A nanobody against an HD domain-containing protein

The target is an HD domain-containing protein from Clupeocephala, a large group of bony fishes; the sequence may represent just one domain. All structures and binding effects described here are computational predictions, with no experimental measurement behind them.

Target sequence: MKRLQVEHAPHCSHEAKLVKLADKLYNLRDLNRCTPVGWTAERVQDYFIWASEVVKGLRGTNPALEEKLDQLFQQRNVHI

Starting nanobody (VHH, 124 residues): QVQLVESGGSLVQPGGSLRLSCAASGRTDSLNTMGWFRQAPGKEREFVAAIDLALGWTNYADSAKGRFTLSRDNTKNTVYLQMNSLKPDDTAVYYCAAARGVMGVYVEERVDYWGQGTQVTVSS

Co-folded model of the target and the binder:
């Protein structure tokens, strides 16, 4: 299930890749601002790691969005 | 867009069990969370349970912990709410909820898509 977004990311259209980048950026900023009820710091870190794997399949789509995402990954020590 | 279809609501005796289903169709690849809210007569709609579609983590309202289990179908965006040890206080319309945001299903205002609801009645 979760691996499907990772596997599908490189194969979707350019417009779909832009939407996926924007969605990841929005969600990761949201997690830095507040934590969903019942989430632990480990759960937040796992989400960032998963998101970085999805974003690897979206590289080359939009440098500005990718740079913003990379800043969020670096802040969390997530391997890009 | 996304359509949510609930099923499984019924009349059940106290102590009984029910399994609710919610199937998401349409543009589901952008969904990040799915879950359930409920609304009893005369009360505000309240959070029951949520599942994160990225990693499969579940979270429950205090009233549901230990009695309800949220799970999903690995092959599509379908979630199930297994409700055990039902009490009269669980009587409500149960709504499937979905959101593109990671916070969405935990906050009613941020839910992007709602189902029409399925009635659960717990009564002798």
């Amino acid at each position: 299930m979760k691996r499907l977004q990772v596997e599908h990311a490189p194969h979707c259209s350019h417009e779909a890749k832009l939407v996926k980048l924007a969605d990841k950026l929005y969600n990761l900023r949201d997690l830095n601002r507040c934590t969903p009820v019942g989430w632990t710091a480990e759960r937040v870190q796992d989400y960032f790691i998963w998101a970085s794997e999805v974003v690897k399949g979206l590289r080359g789509t939009n440098p500005a969005l990718e740079e913003k995402l990379d800043q969020l990954f670096q802040q969390r020590n997530v391997h890009i | 867009q996304v359509q949510l279809v609930e099923s499984g609501g019924s009349l059940v005796q106290p102590g009984g069990s029910l399994r609710l289903s919610c199937a998401a169709s349409g543009r589901t690849d952008s969904l990040n969370t799915m879950g359930w809210f409920r609304q009893a007569p005369g009360k505000e709609r309240e959070f029951v349970a949520a599942i994160d579609l990225a990693l499969g983590w579940t979270n429950y309202a205090d009233s549901a912990k230990g009695r309800f289990t949220l799970s999903r179908d690995n092959t599509k965006n379908t979630v199930y709410l297994q409700m055990n040890s039902l009490k009269p206080d669980d009587t409500a319309v149960y709504y499937c909820a979905a959101a593109r945001g990671v916070m969405g299903v935990y906050v009613e205002e941020r839910v992007d898509y709602w189902g029409q609801g399925t009635q659960v009645t717990v009564s002798s």

Residues are numbered sequentially along each chain, not by an antibody convention. The site on the target combines helices with loops. One helical stretch presents a polar face with Lys20, Asp23, Tyr26, Asn27, Asp30 and Arg33, next to the nonpolar Leu31. A loop carries Pro36 to Trp39, and a further helix supplies Arg43, Asp46, Tyr47 and Trp50, with the N-terminal Met1 and Lys2 nearby.

The starting binder's CDR1 reaches Lys20 and Tyr47, its CDR2 lies against the aromatic residues, and its CDR3 runs from Asn27 to the loop. This design is the first running best, and each variant is built on the running best and compared with it.

1. The D52Y+R100M+V102H variant is predicted to show weaker binding than the running best. Before the changes, binder Asp52 rests on target Trp39, Arg100 forms a backbone hydrogen bond to target Asn27, and Val102 sits among target Asn27, Leu31 and Tyr47. The variant cannot be placed reliably on the target. Two new rings may crowd the interface, but their effects cannot be separated from the loss of the arginine.

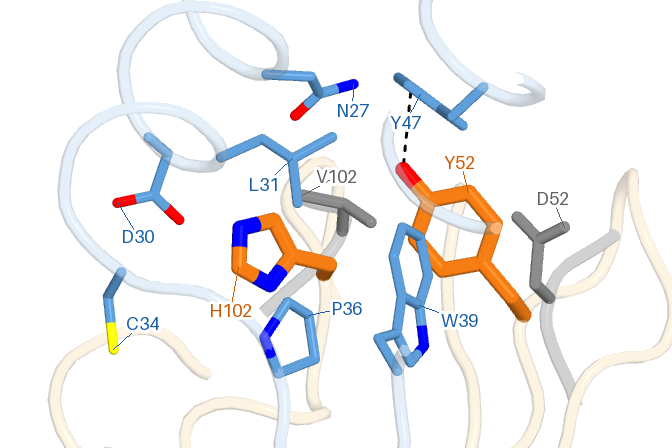
V102H and D52Y near target Asn27, Leu31, Trp39 and Tyr47, with old side chains gray, new ones orange and target residues blue. Here and below, any dashes link polar atoms that lie close in one sampled model; only those that persist from model to model count as bonds in the text.

2. The R110K variant is expected to bind about as well as the running best. Arg110, in the binder's CDR3, forms a salt bridge with target Asp30 but lies near the like charge of Arg33. Lysine keeps the bridge without that close approach, while binder Asn59 loses its hydrogen bond to target Trp39. Either cation seems to serve, and arginine stays.

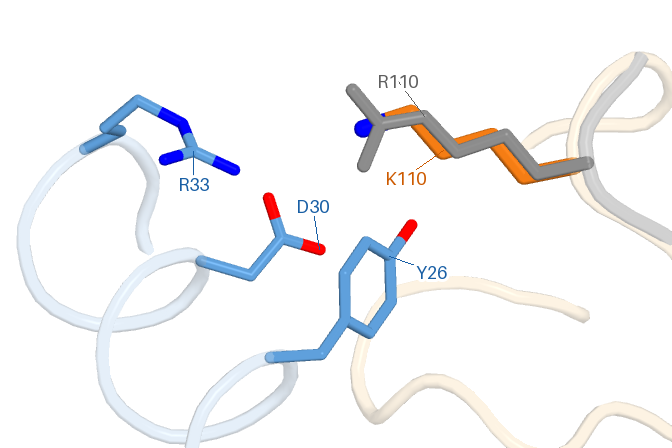
R110K beside target Tyr26, Asp30 and Arg33.

3. According to the prediction, the A54S+G56W+Y106V variant binds far worse than the running best. In the binder's CDR2, Ala54 lies against target Tyr47 and Trp50, and Gly56 grazes Lys2; in CDR3, Tyr106 meets target Pro36, Val37 and Trp39. No dependable binding geometry emerges for the variant. Replacing a loop glycine with tryptophan could cause strain, although any of the three changes may contribute.

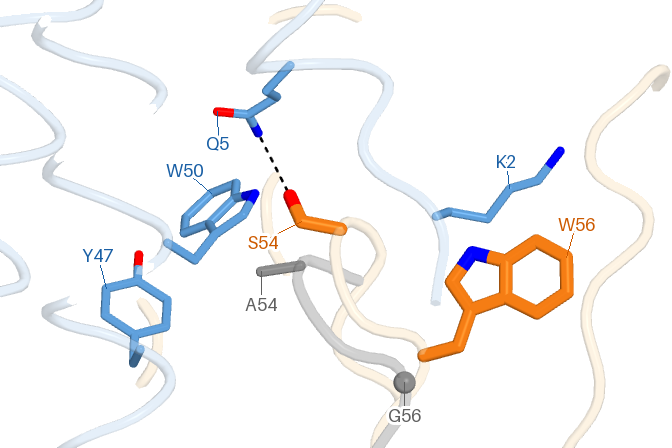
A54S and G56W with target Lys2, Gln5, Tyr47 and Trp50.

4. The binder bearing L55H+G56Q+N59M is predicted to hold the target less well than the running best. Binder Leu55 originally nestles among target Lys2, Asp46, Tyr47 and Trp50, and Asn59 hydrogen-bonds to Trp39 and the backbone of Val37 and Gly38. The variant's position is uncertain. It puts a polar ring on an aromatic surface, removes a flexible glycine and gives up a hydrogen-bonding amide, each a plausible cost.

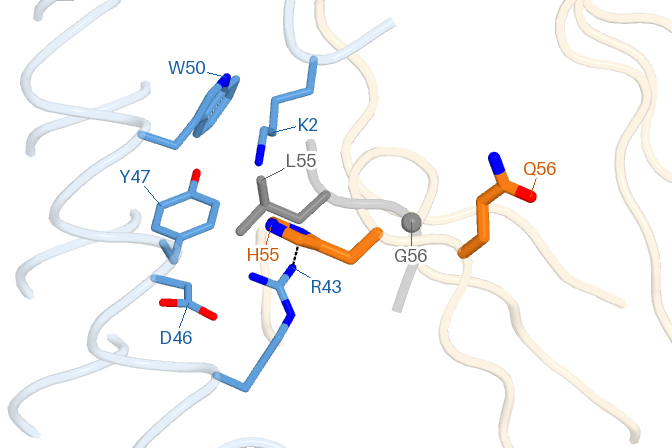
L55H and G56Q near target Lys2, Asp46, Tyr47 and Trp50.

5. With D29T+L53W+R110H, predicted affinity falls sharply. In the running best, binder Asp29 pairs with target Lys20 and binder Arg110 with target Asp30, while Leu53 only brushes the target's N-terminus. The model finds no convincing complex. Neutral threonine and mostly neutral histidine would forfeit both salt bridges, though the bulky tryptophan could also be responsible.

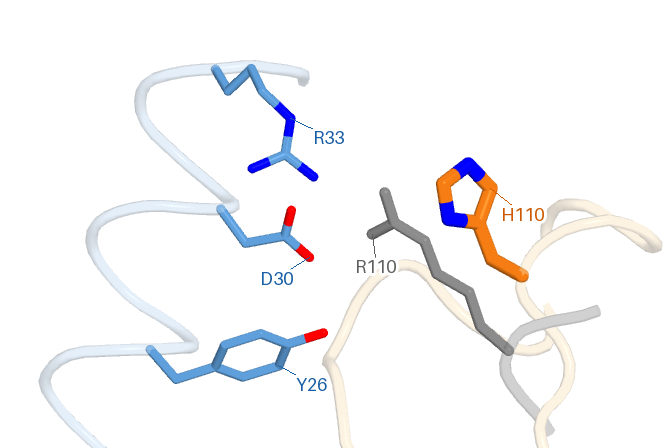
R110H with target Tyr26, Asp30 and Arg33.

6. If L55I is engineered into this binder, the target is expected to find it a looser partner. Leucine here touches target Asp46, Tyr47 and Trp50, and its backbone hydrogen-bonds to Lys2; with isoleucine, the binder has no well-defined placement. The two side chains are equal in size, but isoleucine branches next to the backbone. This suggests that shape matters here as well as hydrophobicity.

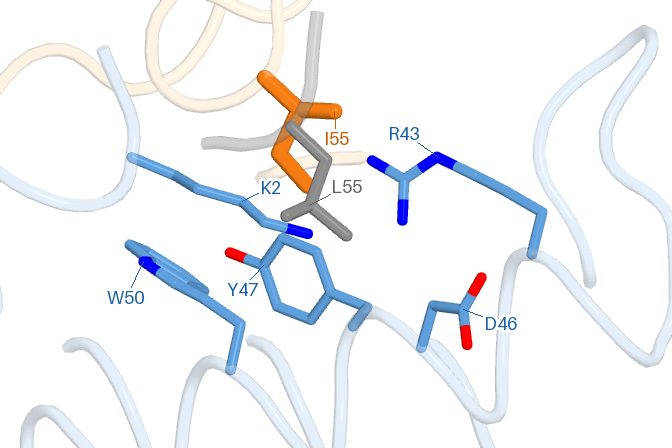
L55I among target Lys2, Asp46, Tyr47 and Trp50.

7. The A54L variant is predicted to show weaker binding than the running best. The methyl group of binder Ala54 already contacts target Tyr47 and Trp50, and the leucine variant cannot be seated with confidence. Although leucine generally suits aromatic neighbours, there is probably too little room for it here.

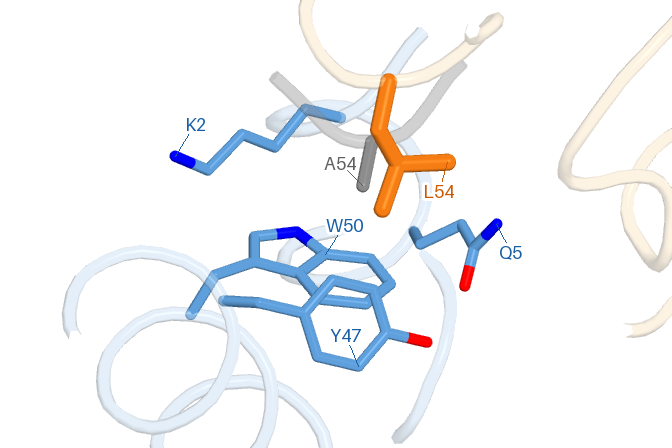
A54L beside target Tyr47 and Trp50.

8. The A54P variant is expected to bind far more tightly than the running best. Where alanine touches target Tyr47 and Trp50, proline rests on Trp50 and adds a main-chain hydrogen bond with Lys2. Binder Asn59 loses its bond to target Trp39. Proline is more compact than leucine and restricts the backbone, so it may hold CDR2 in a shape that fits. A54P is carried forward.

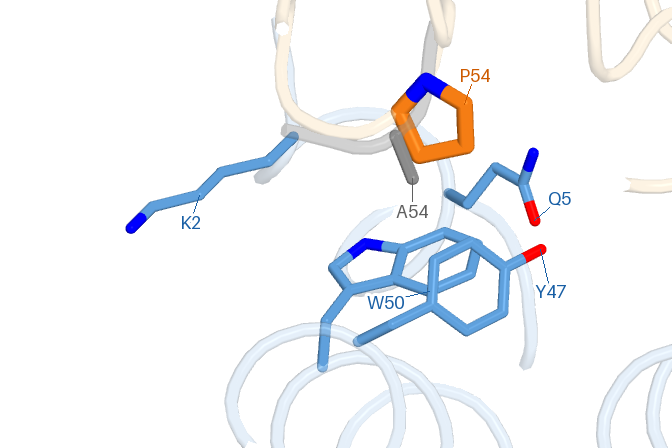
A54P with target Lys2, Gln5, Tyr47 and Trp50.

9. According to the prediction, the G101R variant binds much like the running best. Gly101, in the binder's CDR3, scarcely reaches target Asn27, whereas arginine forms a salt bridge with Asp30, close to the positive Arg33. However, binder Arg110 and Met103 lose their contacts with Asp30, and Pro54 loses its bond to target Lys2. One bridge apparently just replaces another, and the change is not kept.

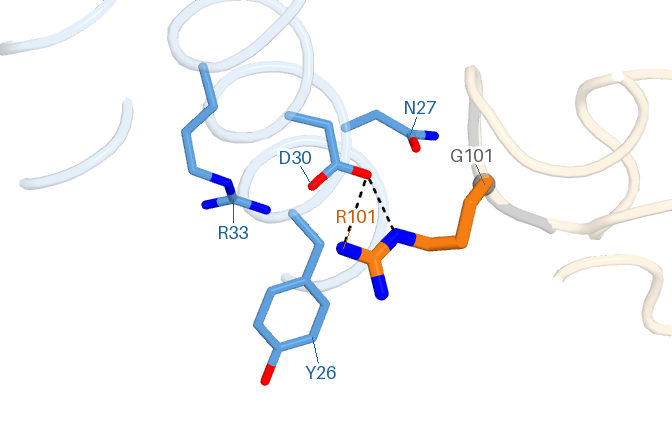
G101R near target Tyr26, Asn27, Asp30 and Arg33.

10. The binder bearing V102L is predicted to hold the target far less well than the running best. Binder Val102 fills a pocket lined by target Asn27, Leu31, Trp39 and Tyr47, with its backbone bonded to Asn27. Leucine leaves the complex poorly defined. One extra carbon and a shifted branch point seem to be more than the pocket accepts.

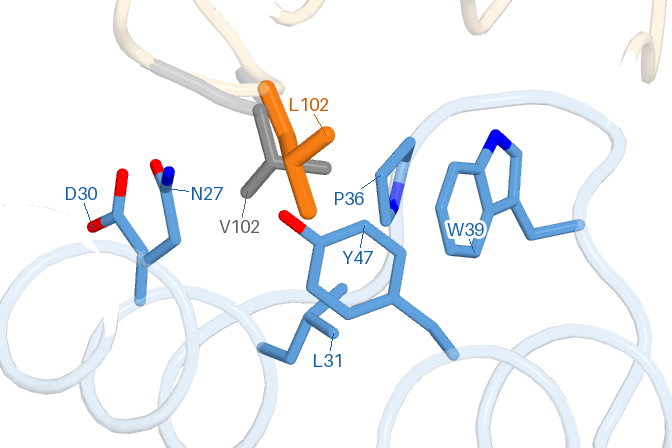
V102L among target Asn27, Leu31, Trp39 and Tyr47.

11. With W57F+Y106D+E108P, predicted affinity drops steeply. Binder Trp57 covers target Trp39, Arg43 and Asp46, Tyr106 lies on Pro36 and Val37, and Glu108 has no lasting contact. The variant yields no trustworthy arrangement. A smaller ring, a charge beside nonpolar residues and a proline in CDR3 are all possible causes.

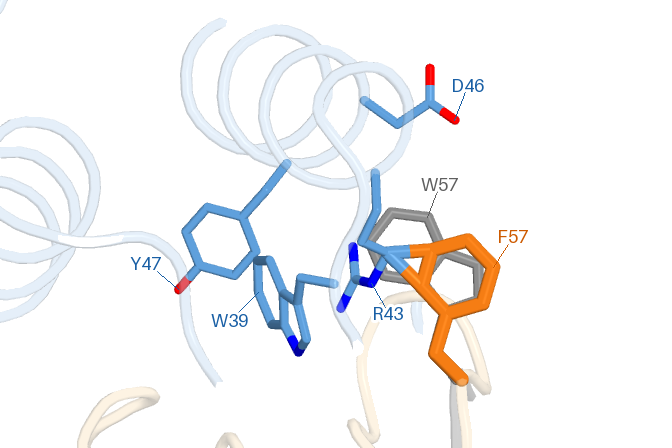
W57F beside target Trp39, Arg43, Asp46 and Tyr47.

12. If R100N is engineered into this binder, the target is expected to find it a looser partner. In the running best, binder Arg100 forms a salt bridge with target Asp23 as well as its backbone bond to Asn27. Asparagine keeps only a faint contact with Asn27, and binder Pro54 loses its bond to target Lys2. Reaching Asp23 probably takes a long, positively charged side chain.

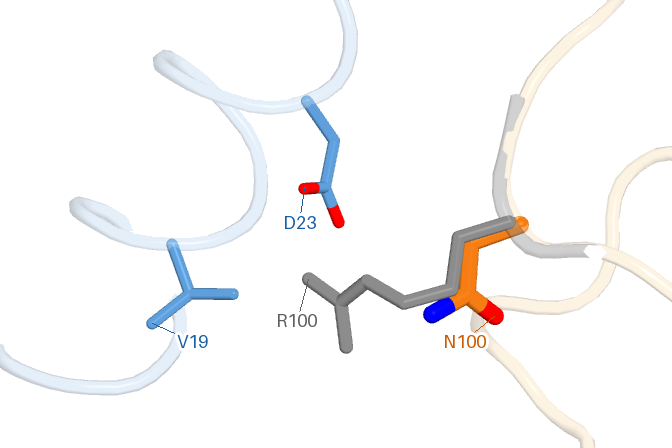
R100N near target Val19 and Asp23.

13. The G101R+V102L+M103L variant is predicted to show much weaker binding than the running best. These changes alter the CDR3 segment in which binder Val102 occupies its pocket and Met103 lies along target Asp30, Cys34, Thr35 and Pro36. No reliable complex results. V102L alone is similarly damaging and could account for this, leaving the effect of M103L unknown.

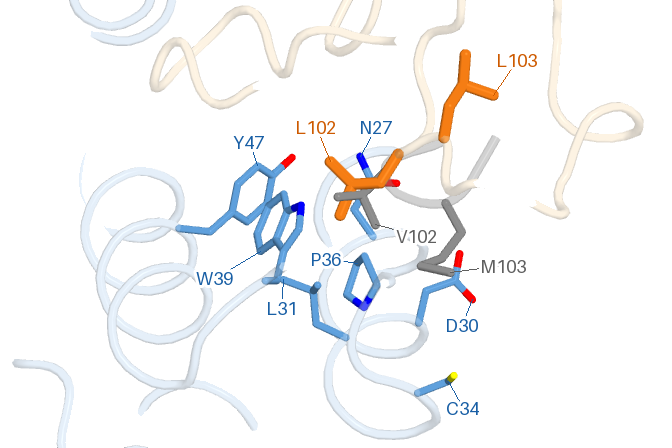
V102L and M103L with target Leu31, Cys34, Pro36, Trp39 and Tyr47.

14. The Y106F variant is expected to bind more tightly than the running best. Binder Tyr106 lies on target Pro36 and Val37, but phenylalanine makes no persistent contact, and binder Val105 meets Val37 instead. Hydrogen bonds are lost from binder Asn59 to target Val37 and Arg43, and from binder Val102 to target Asn27. These contacts do not readily explain the gain. Y106F joins A54P in the running best.

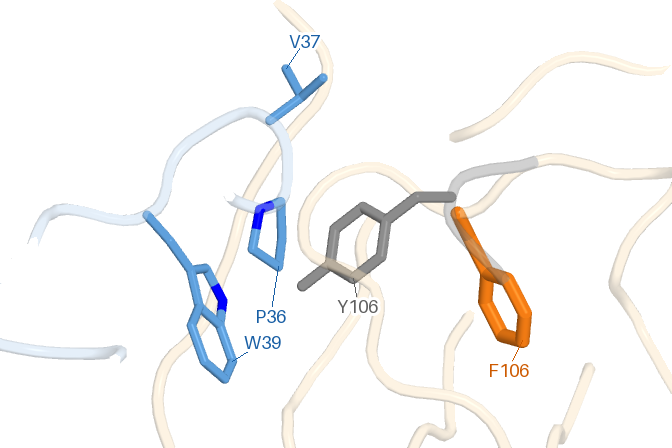
Y106F near target Pro36, Val37 and Trp39.

15. According to the prediction, G101R on this new background binds about as well as the running best. Unlike glycine, the arginine lies against target Tyr26, hydrogen-bonds to it and pairs with Asp30. Binder Asp29, Arg100 and Val102 gain polar contacts with target Gln5, Asp23 and Asn27, respectively, while binder Trp57 leaves target Asp46. The cost of ordering and desolvating an arginine may offset these additions. The change is set aside.

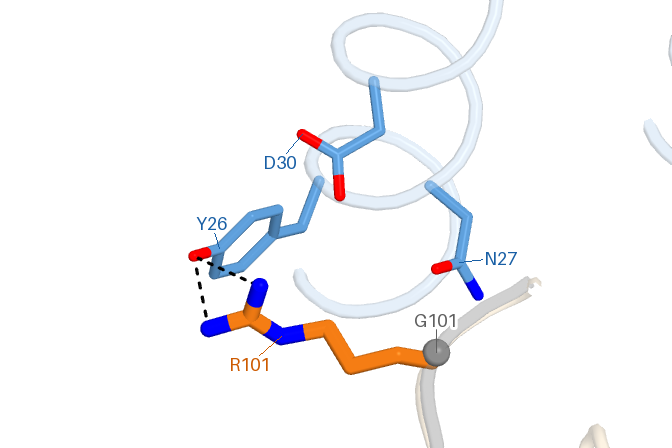
G101R with target Tyr26, Asn27 and Asp30.

16. The binder bearing V102L, now alongside Phe106, is predicted to hold the target far less well than the running best. Valine still fits among target Asn27, Leu31, Trp39 and Tyr47, and leucine again leaves the binder's placement unresolved. The same result on two backgrounds supports the inference of a tight pocket.

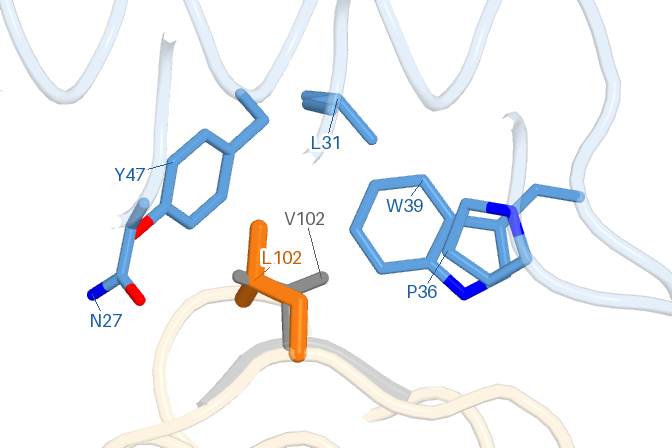
V102L surrounded by target Asn27, Leu31, Pro36, Trp39 and Tyr47.

17. With L53I+G101R+F106I, predicted affinity increases. Binder position 53 gives up its contact with target Met1, and position 106 still has no stable partner. Arg101 engages target Tyr26 and Asp30, and binder Val102 regains its backbone bond to Asn27. Meanwhile binder Arg110, Pro54 and Trp57 lose contacts with target Asp30, Tyr47 and Asp46, respectively. Since G101R alone makes little difference, the isoleucines or the combination may matter, perhaps through loop shape. All three changes are kept.

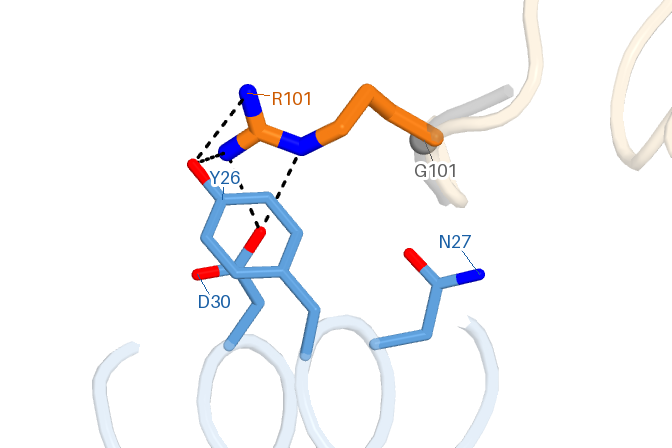
G101R beside target Tyr26, Asn27 and Asp30.

This last variant is the best design overall. It differs from the start by L53I+A54P+G101R+Y106I, has a confidently modelled interface and is predicted to bind far better.

Final sequence: QVQLVESGGSLVQPGGSLRLSCAASGRTDSLNTMGWFRQAPGKEREFVAAIDIPLGWTNYADSAKGRFTLSRDNTKNTVYLQMNSLKPDDTAVYYCAAARRVMGVIVEERVDYWGQGTQVTVSS

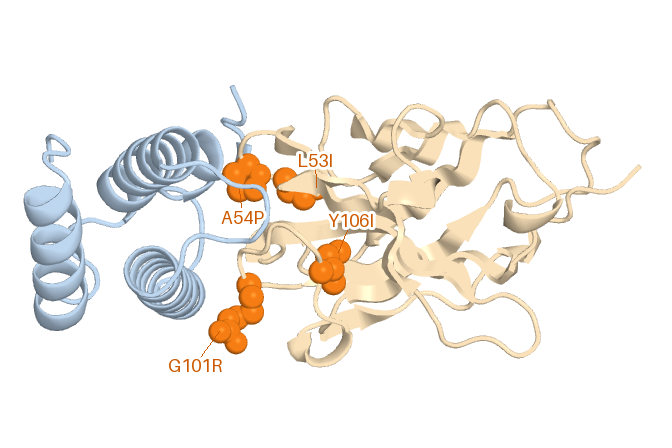
The whole final complex, with the target pale blue, the binder pale orange and side chains that differ from the start as orange spheres.

For this target, the predictions favor closely fitted nonpolar side chains on the aromatic surface: a compact proline at binder position 54 against target Trp50, leucine at 55 against Tyr47 and Trp50, and valine at 102 in the pocket by Leu31, Trp39 and Tyr47. Binder Asn32, Asp52, Trp57 and Val105 provide surrounding contacts, although none is tested alone.

On the polar face, the predictions favor complementary charge. Binder Arg100 reaches target Asp23, a cation at 101 or 110 serves Asp30, and binder Asp29 pairs with target Lys20. Adding a second cation near Asp30 brings no clear benefit by itself. At binder position 106, phenylalanine is preferred to tyrosine and isoleucine is accommodated, though neither holds a contact with the target.

The changes to avoid are leucine at 54 or 102, isoleucine at 55 and a short, neutral residue such as asparagine at 100. Even substitutions that look conservative can lower predicted affinity where the fit is close.